The target, an AcrR-family DNA-binding transcriptional regulator from Beijerinckiaceae, has the sequence: MVDTAVRKPDTYSEILEVAEHLFEQLGFQKTTVADIAHEMQMSPANIYRFFAAKGEINQAVADRLLAKVIVEIRKIARASGPASAKLRVLIFTVEKLNSQRFSSDRKLHDLLEAAYNAHWPIVAAHDEAVNKVFAQVISDGMAAGEFREGDSDLAAILVRSACIRFFHPRLVVEYAQDPEPTVDQMVDLCLAALAKQPQLAARLAGKQHIIIS

The starting design, a minibinder of 75 residues, has the sequence: DLKAKFEAYERIKKQLERSSDVSDMELLVAALEILLDVVEDDDDDDDDDDVEELIRLLRKAIKKFKKKIKEAKRR

Computed backbone of the complex, before any changes:
């Protein structure tokens, strides 16, 4: 039994929970500090004790949404199993969290689009954290002989770059109506690129390509 | 989010249904096992019927396809 005696959320966290809820209903641009304060039965001055401006609340809510992704992918990275299976589940999970938010929580998705478009600092921090998870899984796969040896940090960047249309909030919207590539096709491409290659001579015997070692 | 996990399950299961390569099937079953591990360790303390249903579906699929892999490995 987890000792989960009810932890009182601190006021900072309560403000963000209320703000996220109102952003979901009204959109972050239409929601004011006064709206948040009213919902919490507080004065706006009381909110300003925790956040200097509405923009700080926007960034903190966006950070909370992005943190949900990090929590999920860290669980996957910690699981037992082959690195290739982990990478598949990682990519599927990030894609599904983004597509589900776009389809079901569009006003929260709009907040993340704004964060990415404006290059908010929390986006760069998030991208670094995601890359670290991907790099660790890839590094483990290299060490286990599943993936060819190489620079695991660079490999993580390349995989995430190949998947950018599924991971970047604006691109999820832009490509929502395109039937291809599917995330499955991109995962297969990434895994093929990371795998120790089958004997290159067998492949070249069929097509006669320049050999690159 | 539980809905995203249901979708991941469905996608992997569909890939398993299309696969005839034993090595691919083994990796896809491992992906289901990873997903099961994540769902079981997600201890948010709310006993949710949908979480229990996903666990049941994952276990059923893993068992089914492990049996199929074992049969495919026999000569």
């Amino acid at each position: 039994m987890v000792d989960t005696a009810v932890r009182k959320p601190d006021t900072y966290s309560e403000i963000l929970e209320v703000a996220e809820h109102l952003f979901e209903q009204l959109g972050f641009q239409k929601t004011t500090v006064a709206d948040i304060a009213h919902e919490m039965q507080m004065s706006p001055a009381n909110i300003y004790r925790f956040f200097a401006a509405k923009g700080e609340i926007n960034q903190a809510v966006a950070d909370r949404l992005l943190a949900k992704v990090i929590v999920e992918i860290r669980k996957i990275a910690r699981a037992s199993g082959p690195a290739s299976a982990k990478l598949r589940v990682l990519i599927f999970t990030v894609e599904k969290l983004n597509s589900q938010r776009f389809s079901s929580d569009r006003k929260l998705h709009d907040l993340l689009e704004a964060a990415y478009n404006a290059h908010w600092p929390i986006v760069a921090a998030h991208d670094e954290a995601v890359n670290k998870v991907f790099a660790q899984v890839i590094s483990d796969g290299m060490a286990a002989g599943e993936f060819r040896e190489g620079d695991s940090d660079l490999a993580a960047i390349l995989v995430r770059s190949a998947c950018i249309r599924f991971f970047h909030p604006r691109l999820v919207v832009e490509y929502a109506q395109d039937p291809e590539p599917t995330v499955d096709q991109m995962v297969d491409l990434c895994l093929a690129a990371l795998a120790k290659q089958p004997q290159l001579a067998a492949r070249l015997a069929g097509k006669q390509h320049i050999i690159i070692s | 989010d539980l809905k995203a996990k249901f979708e991941a399950y469905e996608r992997i299961k569909k890939q398993l249904e299309r696969s005839s390569d034993v090595s691919d099937m083994e990796l896809l079953v491992a992906a289901l096992e990873i997903l099961l591990d994540v769902v079981e360790d997600d201890d948010d303390d709310d006993d949710d019927d949908d979480v229990e249903e996903l666990i049941r579906l994952l276990r059923k699929a893993i068992k089914k396809f492990k049996k199929k892999i074992k049969e495919a490995k026999r000569r």

The site is largely helical and centres on target residues E72 to Q100, with V183 and D184 alongside. The binder's first helix lies against target F92, K96 and Q100, while its second covers target A85, V89 and the loop carrying A79, S80 and P82. All structures and binding outcomes here are in silico predictions, not measurements. Each mutant is made from, and compared with, the best design so far, called the incumbent.

The first mutant carries D37E, in the binder's second helix, where the aspartate only grazes target A79 and S80. The D37E variant is predicted to bind the target better. The glutamate rests against A79 and forms a hydrogen bond to the backbone of S80, suggesting that one more methylene brings the carboxylate within reach of the loop. Elsewhere, binder D21 gains a salt bridge to target R203. This mutant becomes the incumbent.

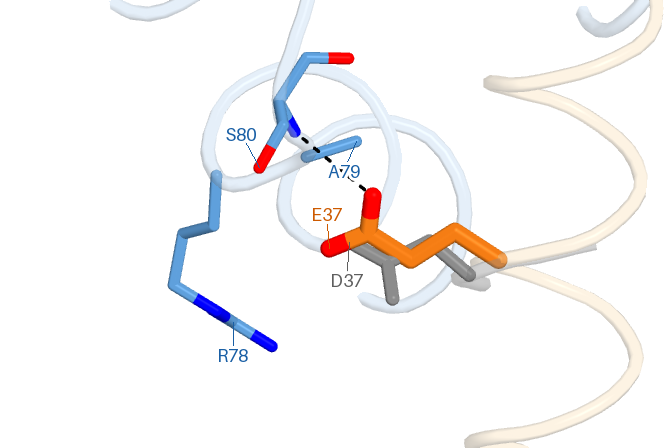
D37E beside target R78, A79 and S80, with the old side chain in gray, the new one in orange and target residues in blue. Here and below, any dashes link polar atoms that lie close in one sampled model; a bond that most other predictions lack is treated as absent in the text.

In the binder's first helix, Q15M replaces a glutamine that hydrogen-bonds to target R88 and D184. Introducing it brings no appreciable shift in predicted binding. Methionine gives up those bonds and packs against target F92 and D184, so nonpolar contact may repay the polar loss. The edit is not kept.

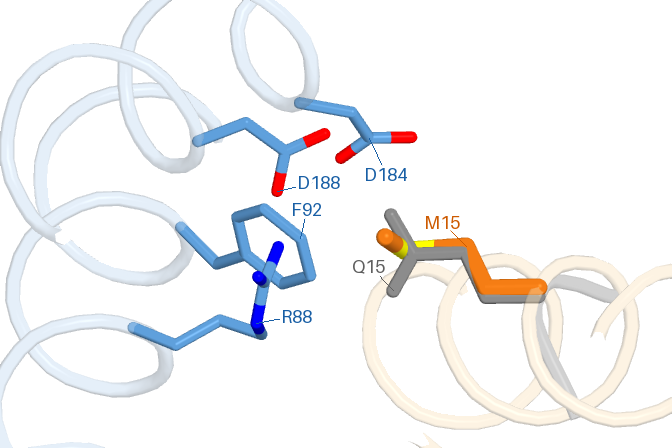
Q15M with target R88, F92, D184 and D188.

D42T alters a binder loop residue that forms a salt bridge with target K75. With this edit, the modelled association seems to deteriorate. Threonine only brushes K75, and binder E7 loses its salt bridge to target K96. The missing negative charge beside K75 is a likely cause, and the aspartate stays.

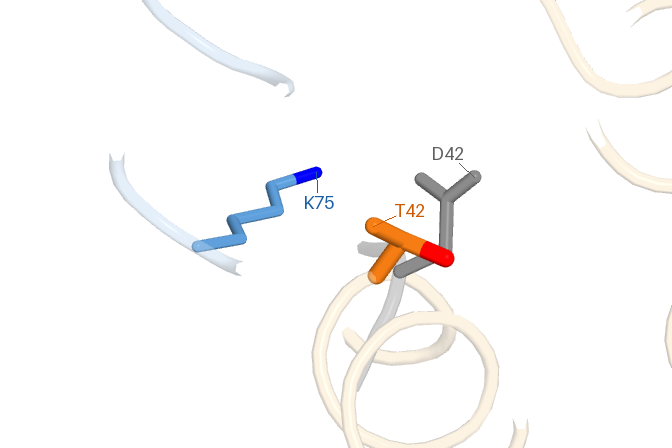
D42T beside target K75.

A31V enlarges an alanine of the binder's second helix that lightly touches target A85, R88 and V89. Predicted binding for A31V is far worse than that of the incumbent. The mutant cannot be placed on the target with confidence, so its contacts are unknown. The helices probably approach too closely here to admit a branched side chain.

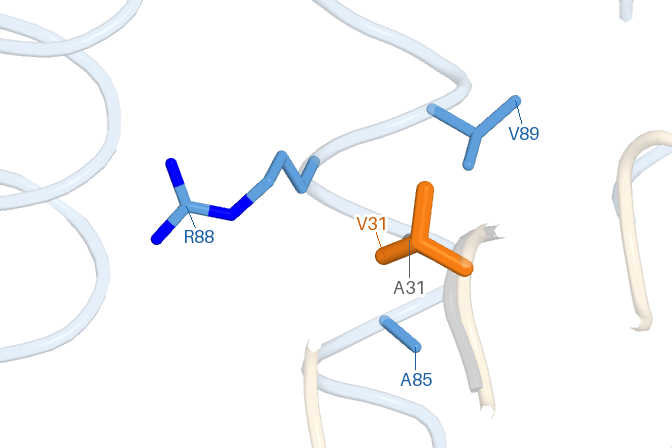
A31V among target A85, R88 and V89.

Q15L returns to the binder glutamine that hydrogen-bonds to target R88 and D184. The edit leaves predicted binding essentially unchanged and is not adopted. Like methionine, leucine lies against target F92 and D184, apparently another even exchange. Binder E7 also gains a hydrogen bond to target Q100, while binder A4 and D21 lose their contacts with target K96 and R203, respectively.

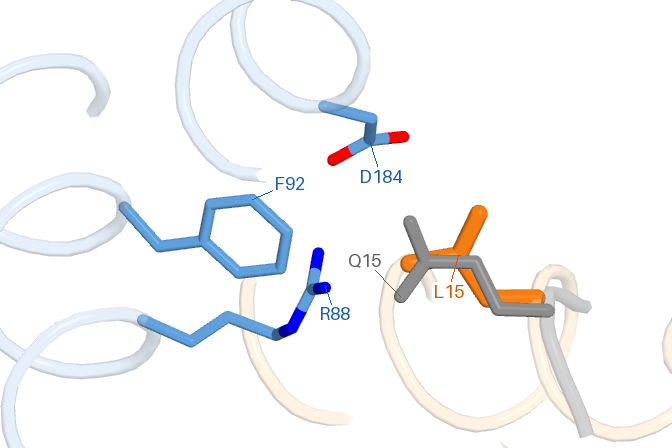
Q15L with target R88, F92 and D184.

D42I puts a hydrophobic residue in place of the binder aspartate paired with target K75. This variant is expected to bind the target worse. Isoleucine finds no lasting contact, and the bridge from binder D21 to target R203 also disappears. That both a polar and a nonpolar replacement fall short points to charge as the useful property at position 42.

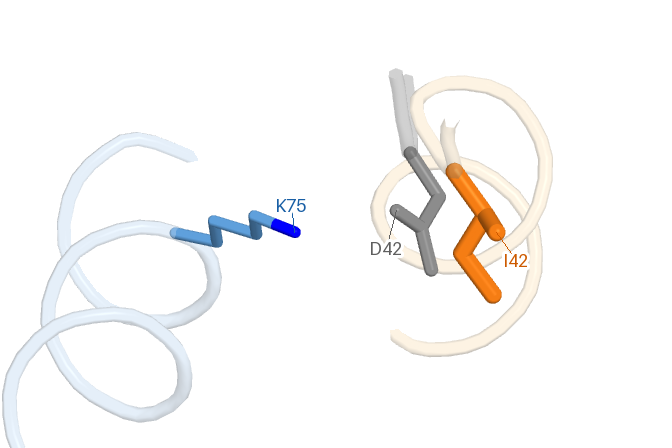
D42I beside target K75.

I34S changes an isoleucine in the binder's second helix that nestles among target A79, A85, K86 and V89. Introducing serine produces a steep decline in predicted binding, and no reliable arrangement of the complex emerges. A small polar side chain presumably leaves this mostly nonpolar patch unfilled.

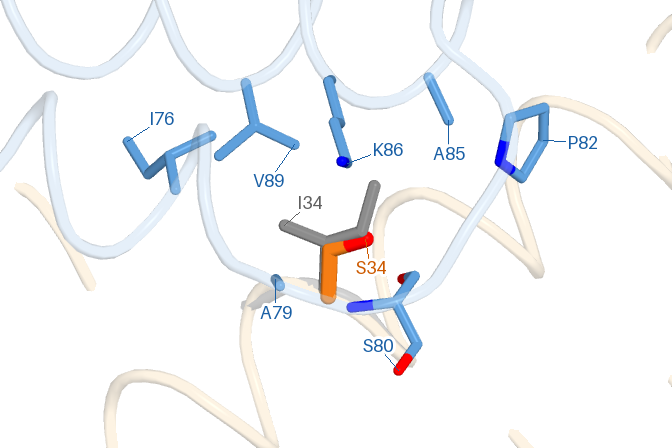
I34S laid onto the incumbent's pose, with target residues including A79, A85, K86 and V89.

I34G removes that same side chain from its place against target A79, A85, K86 and V89. With glycine, the computed association seems to deteriorate sharply, again with no dependable bound structure. Lost hydrophobic packing would account for both mutants, and the flexibility of glycine may also loosen the helix.

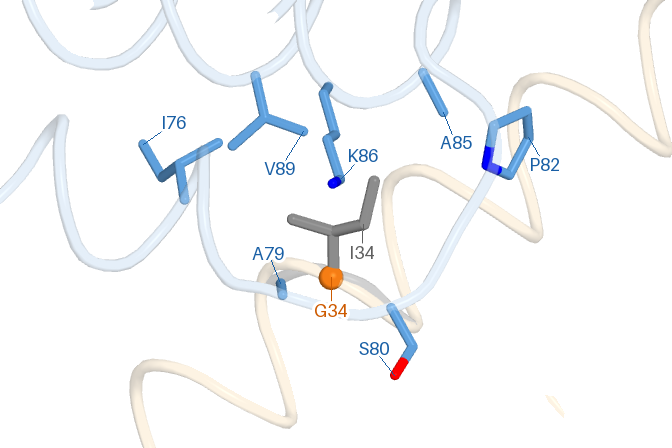
I34G laid onto the incumbent's pose, near target A79, A85, K86 and V89.

A4L lies early in the binder's first helix, where alanine contacts target K96 and L97 and makes a backbone hydrogen bond to target Q100. Predicted binding for A4L is likely worse than that of the incumbent. Leucine touches all three residues, but the hydrogen bond is gone, as are the salt bridges from binder R11 to target D184 and from binder D21 to target R203. The extra bulk may nudge the helix out of position.

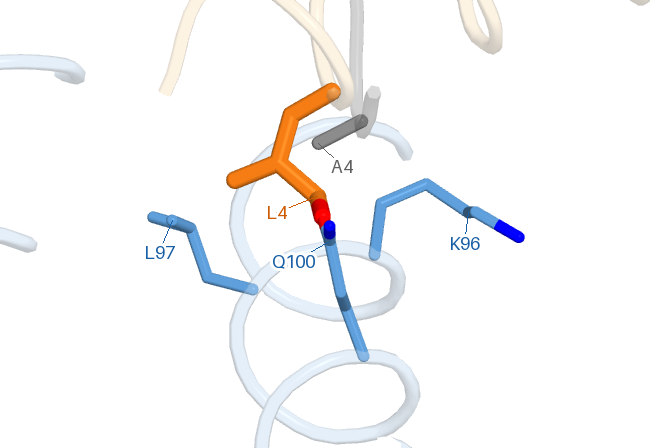
A4L against target K96, L97 and Q100.

E37N substitutes a shorter, neutral amide for the binder glutamate that meets target A79 and the backbone of S80. It greatly weakens predicted binding, and the mutant's placement is too uncertain to assign contacts. Reduced reach may contribute, but the similarly short aspartate supports a complex in the starting design, so the loss of charge may matter too.

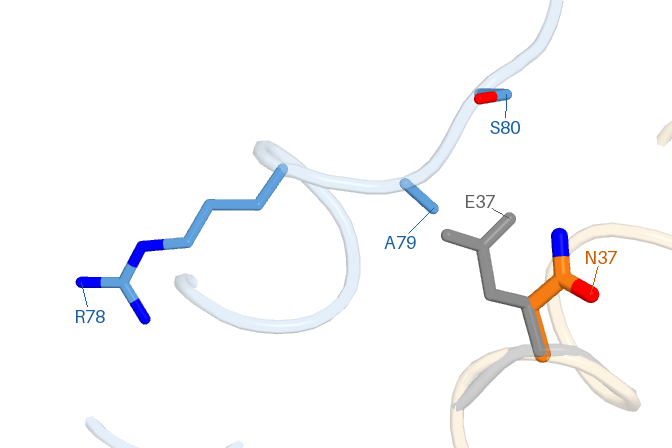
E37N beside target R78, A79 and S80.

A31W places the largest side chain where the binder's alanine just reaches target A85, R88 and V89. The A31W variant is predicted to bind far worse, and it yields no trustworthy complex. Together with valine, it suggests that the sparse contact of this alanine reflects a tight space with little room to grow.

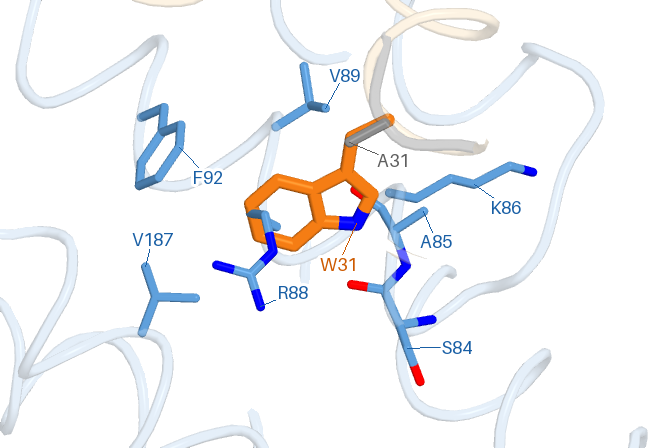
A31W laid onto the incumbent's pose, with target residues including A85, R88, V89 and F92.

I34Y offers an aromatic ring to target A79, A85, K86 and V89, the patch covered by the binder's isoleucine. Introducing it gives a large decline in computed binding, with no well-defined bound position. Since smaller and larger replacements both fare badly, the patch seems to require a particular aliphatic size and shape.

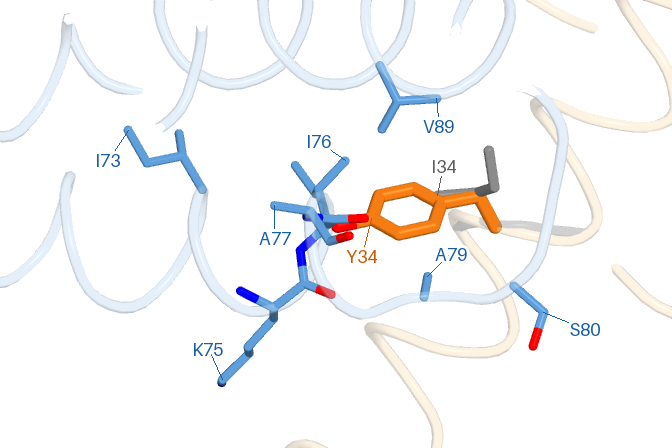
I34Y laid onto the incumbent's pose, with target residues including K75, I76, A79 and V89.

D1F changes the binder's N-terminal residue, which makes only glancing contact with target L97 and Q100. With D1F, the modelled association seems to hold. Phenylalanine settles against target K68, E72 and L97, and binder L27 gains contact with target P82. Packing at a mobile chain end may be worth little, and the incumbent stands.

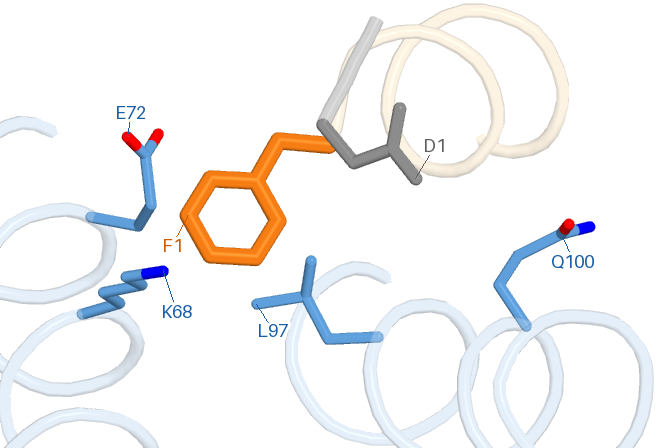
D1F with target K68, E72, L97 and Q100.

L27Y replaces a leucine of the binder's second helix that rests on target S84 and A85. Expected binding for L27Y falls far below that of the incumbent. Tyrosine keeps the contact with S84 but loses A85. Its rigid ring may fit poorly here, although this modest change in contacts does not fully explain so large a drop.

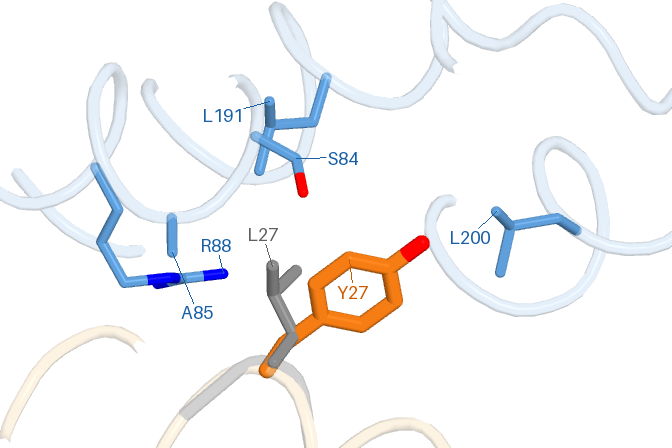
L27Y near target S84, A85, R88, L191 and L200.

D24E lengthens an aspartate in the binder's second helix that forms a salt bridge with target K207. The edit weakens predicted binding. Glutamate holds no persistent contact with the target, and binder D21 parts from target R203. Because the charge is conserved, the placement of the carboxylate is probably responsible.

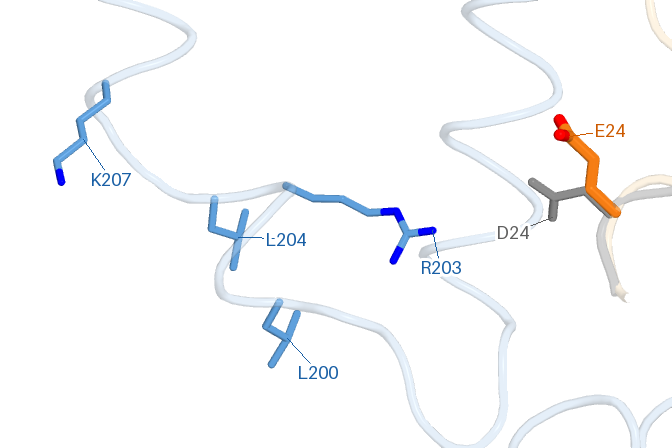
D24E near target L200, R203, L204 and K207.

D21Y exchanges the binder loop aspartate paired with target R203 for an aromatic residue. This variant is computed to bind far worse. Tyrosine makes no stable contact, although binder L27 gains one with target P82. The broken salt bridge is an insufficient explanation, since Q15L loses it at no evident cost. Aspartate may instead help to shape the binder's own loop.

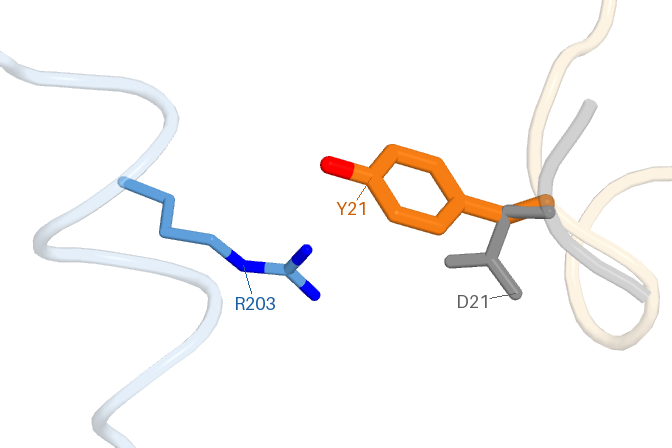
D21Y beside target R203.

A8V adds two methyl groups to an alanine in the binder's first helix that has no consistent contact with the target. Introducing it yields a large improvement in predicted binding. Valine packs against target F92 and K96, probably filling a gap between the aromatic ring and the aliphatic stem of the lysine. The gain comes despite loss of the bridge from binder D21 to target R203. This mutant, which retains D37E, becomes the incumbent.

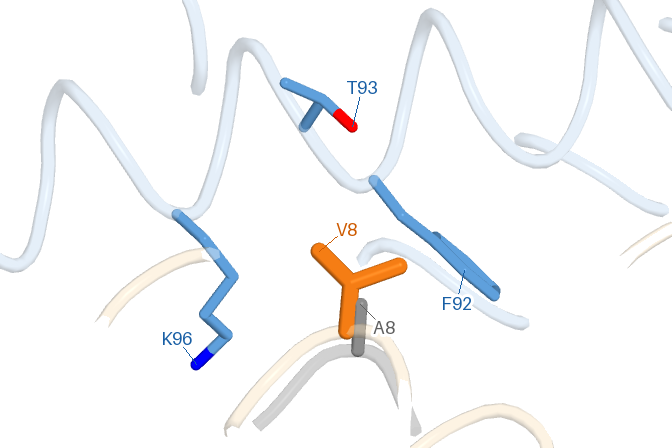
A8V with target F92, T93 and K96.

E37L replaces the binder glutamate that lies against target A79 and hydrogen-bonds to the backbone of S80. With leucine, the predicted association seems to deteriorate relative to the new incumbent. The packing on A79 survives but the hydrogen bond does not, which suggests that the polar tip of glutamate contributes along with its length. The glutamate is retained.

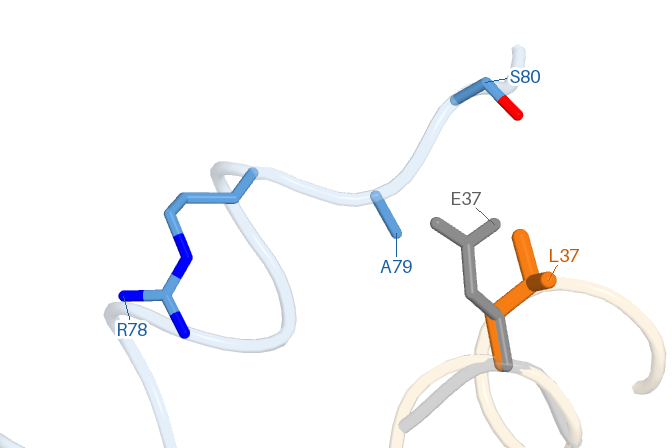
E37L beside target R78, A79 and S80.

The best design overall carries A8V and D37E, has a confidently modelled interface and is predicted to bind far better than the starting design. Its sequence is: DLKAKFEVYERIKKQLERSSDVSDMELLVAALEILLEVVEDDDDDDDDDDVEELIRLLRKAIKKFKKKIKEAKRR

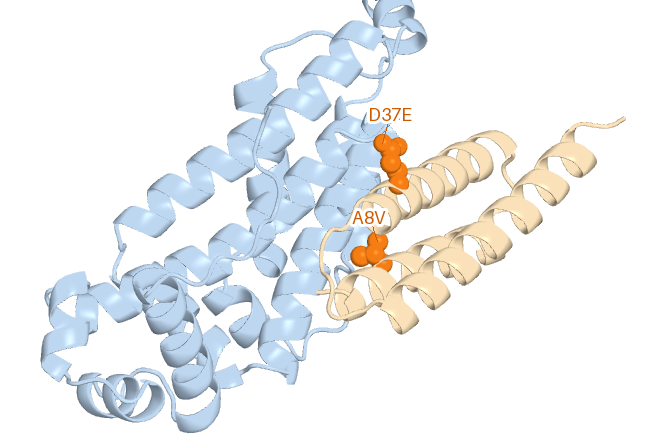
The final complex, with the target in pale blue, the binder in pale orange and the side chains of binder V8 and E37 as orange spheres.

The predictions favor a binder whose two contacting helices present closely fitted nonpolar side chains. On the first, valine at position 8 joins binder R11 and I12 around target F92. On the second, isoleucine at position 34 suits the patch formed by target A79, A85, K86 and V89, and leucine is preferred to tyrosine at position 27. Around this core they favor acidic residues of suitable reach: glutamate at binder position 37 for the backbone of target S80, and aspartate at position 42 for target K75. The binder's aspartates at 21 and 24 are also best retained, although neither holds a salt bridge in the final complex.

Binder position 15 accepts methionine or leucine, and position 1 phenylalanine, without predicted benefit. The changes to avoid are added bulk at binder A4 and especially A31, a tiny, polar or aromatic residue at 34, and removal of the carboxylates at 21, 37 and 42. In these predictions, a larger side chain helps only where the target appears to leave both room for it and a partner within reach.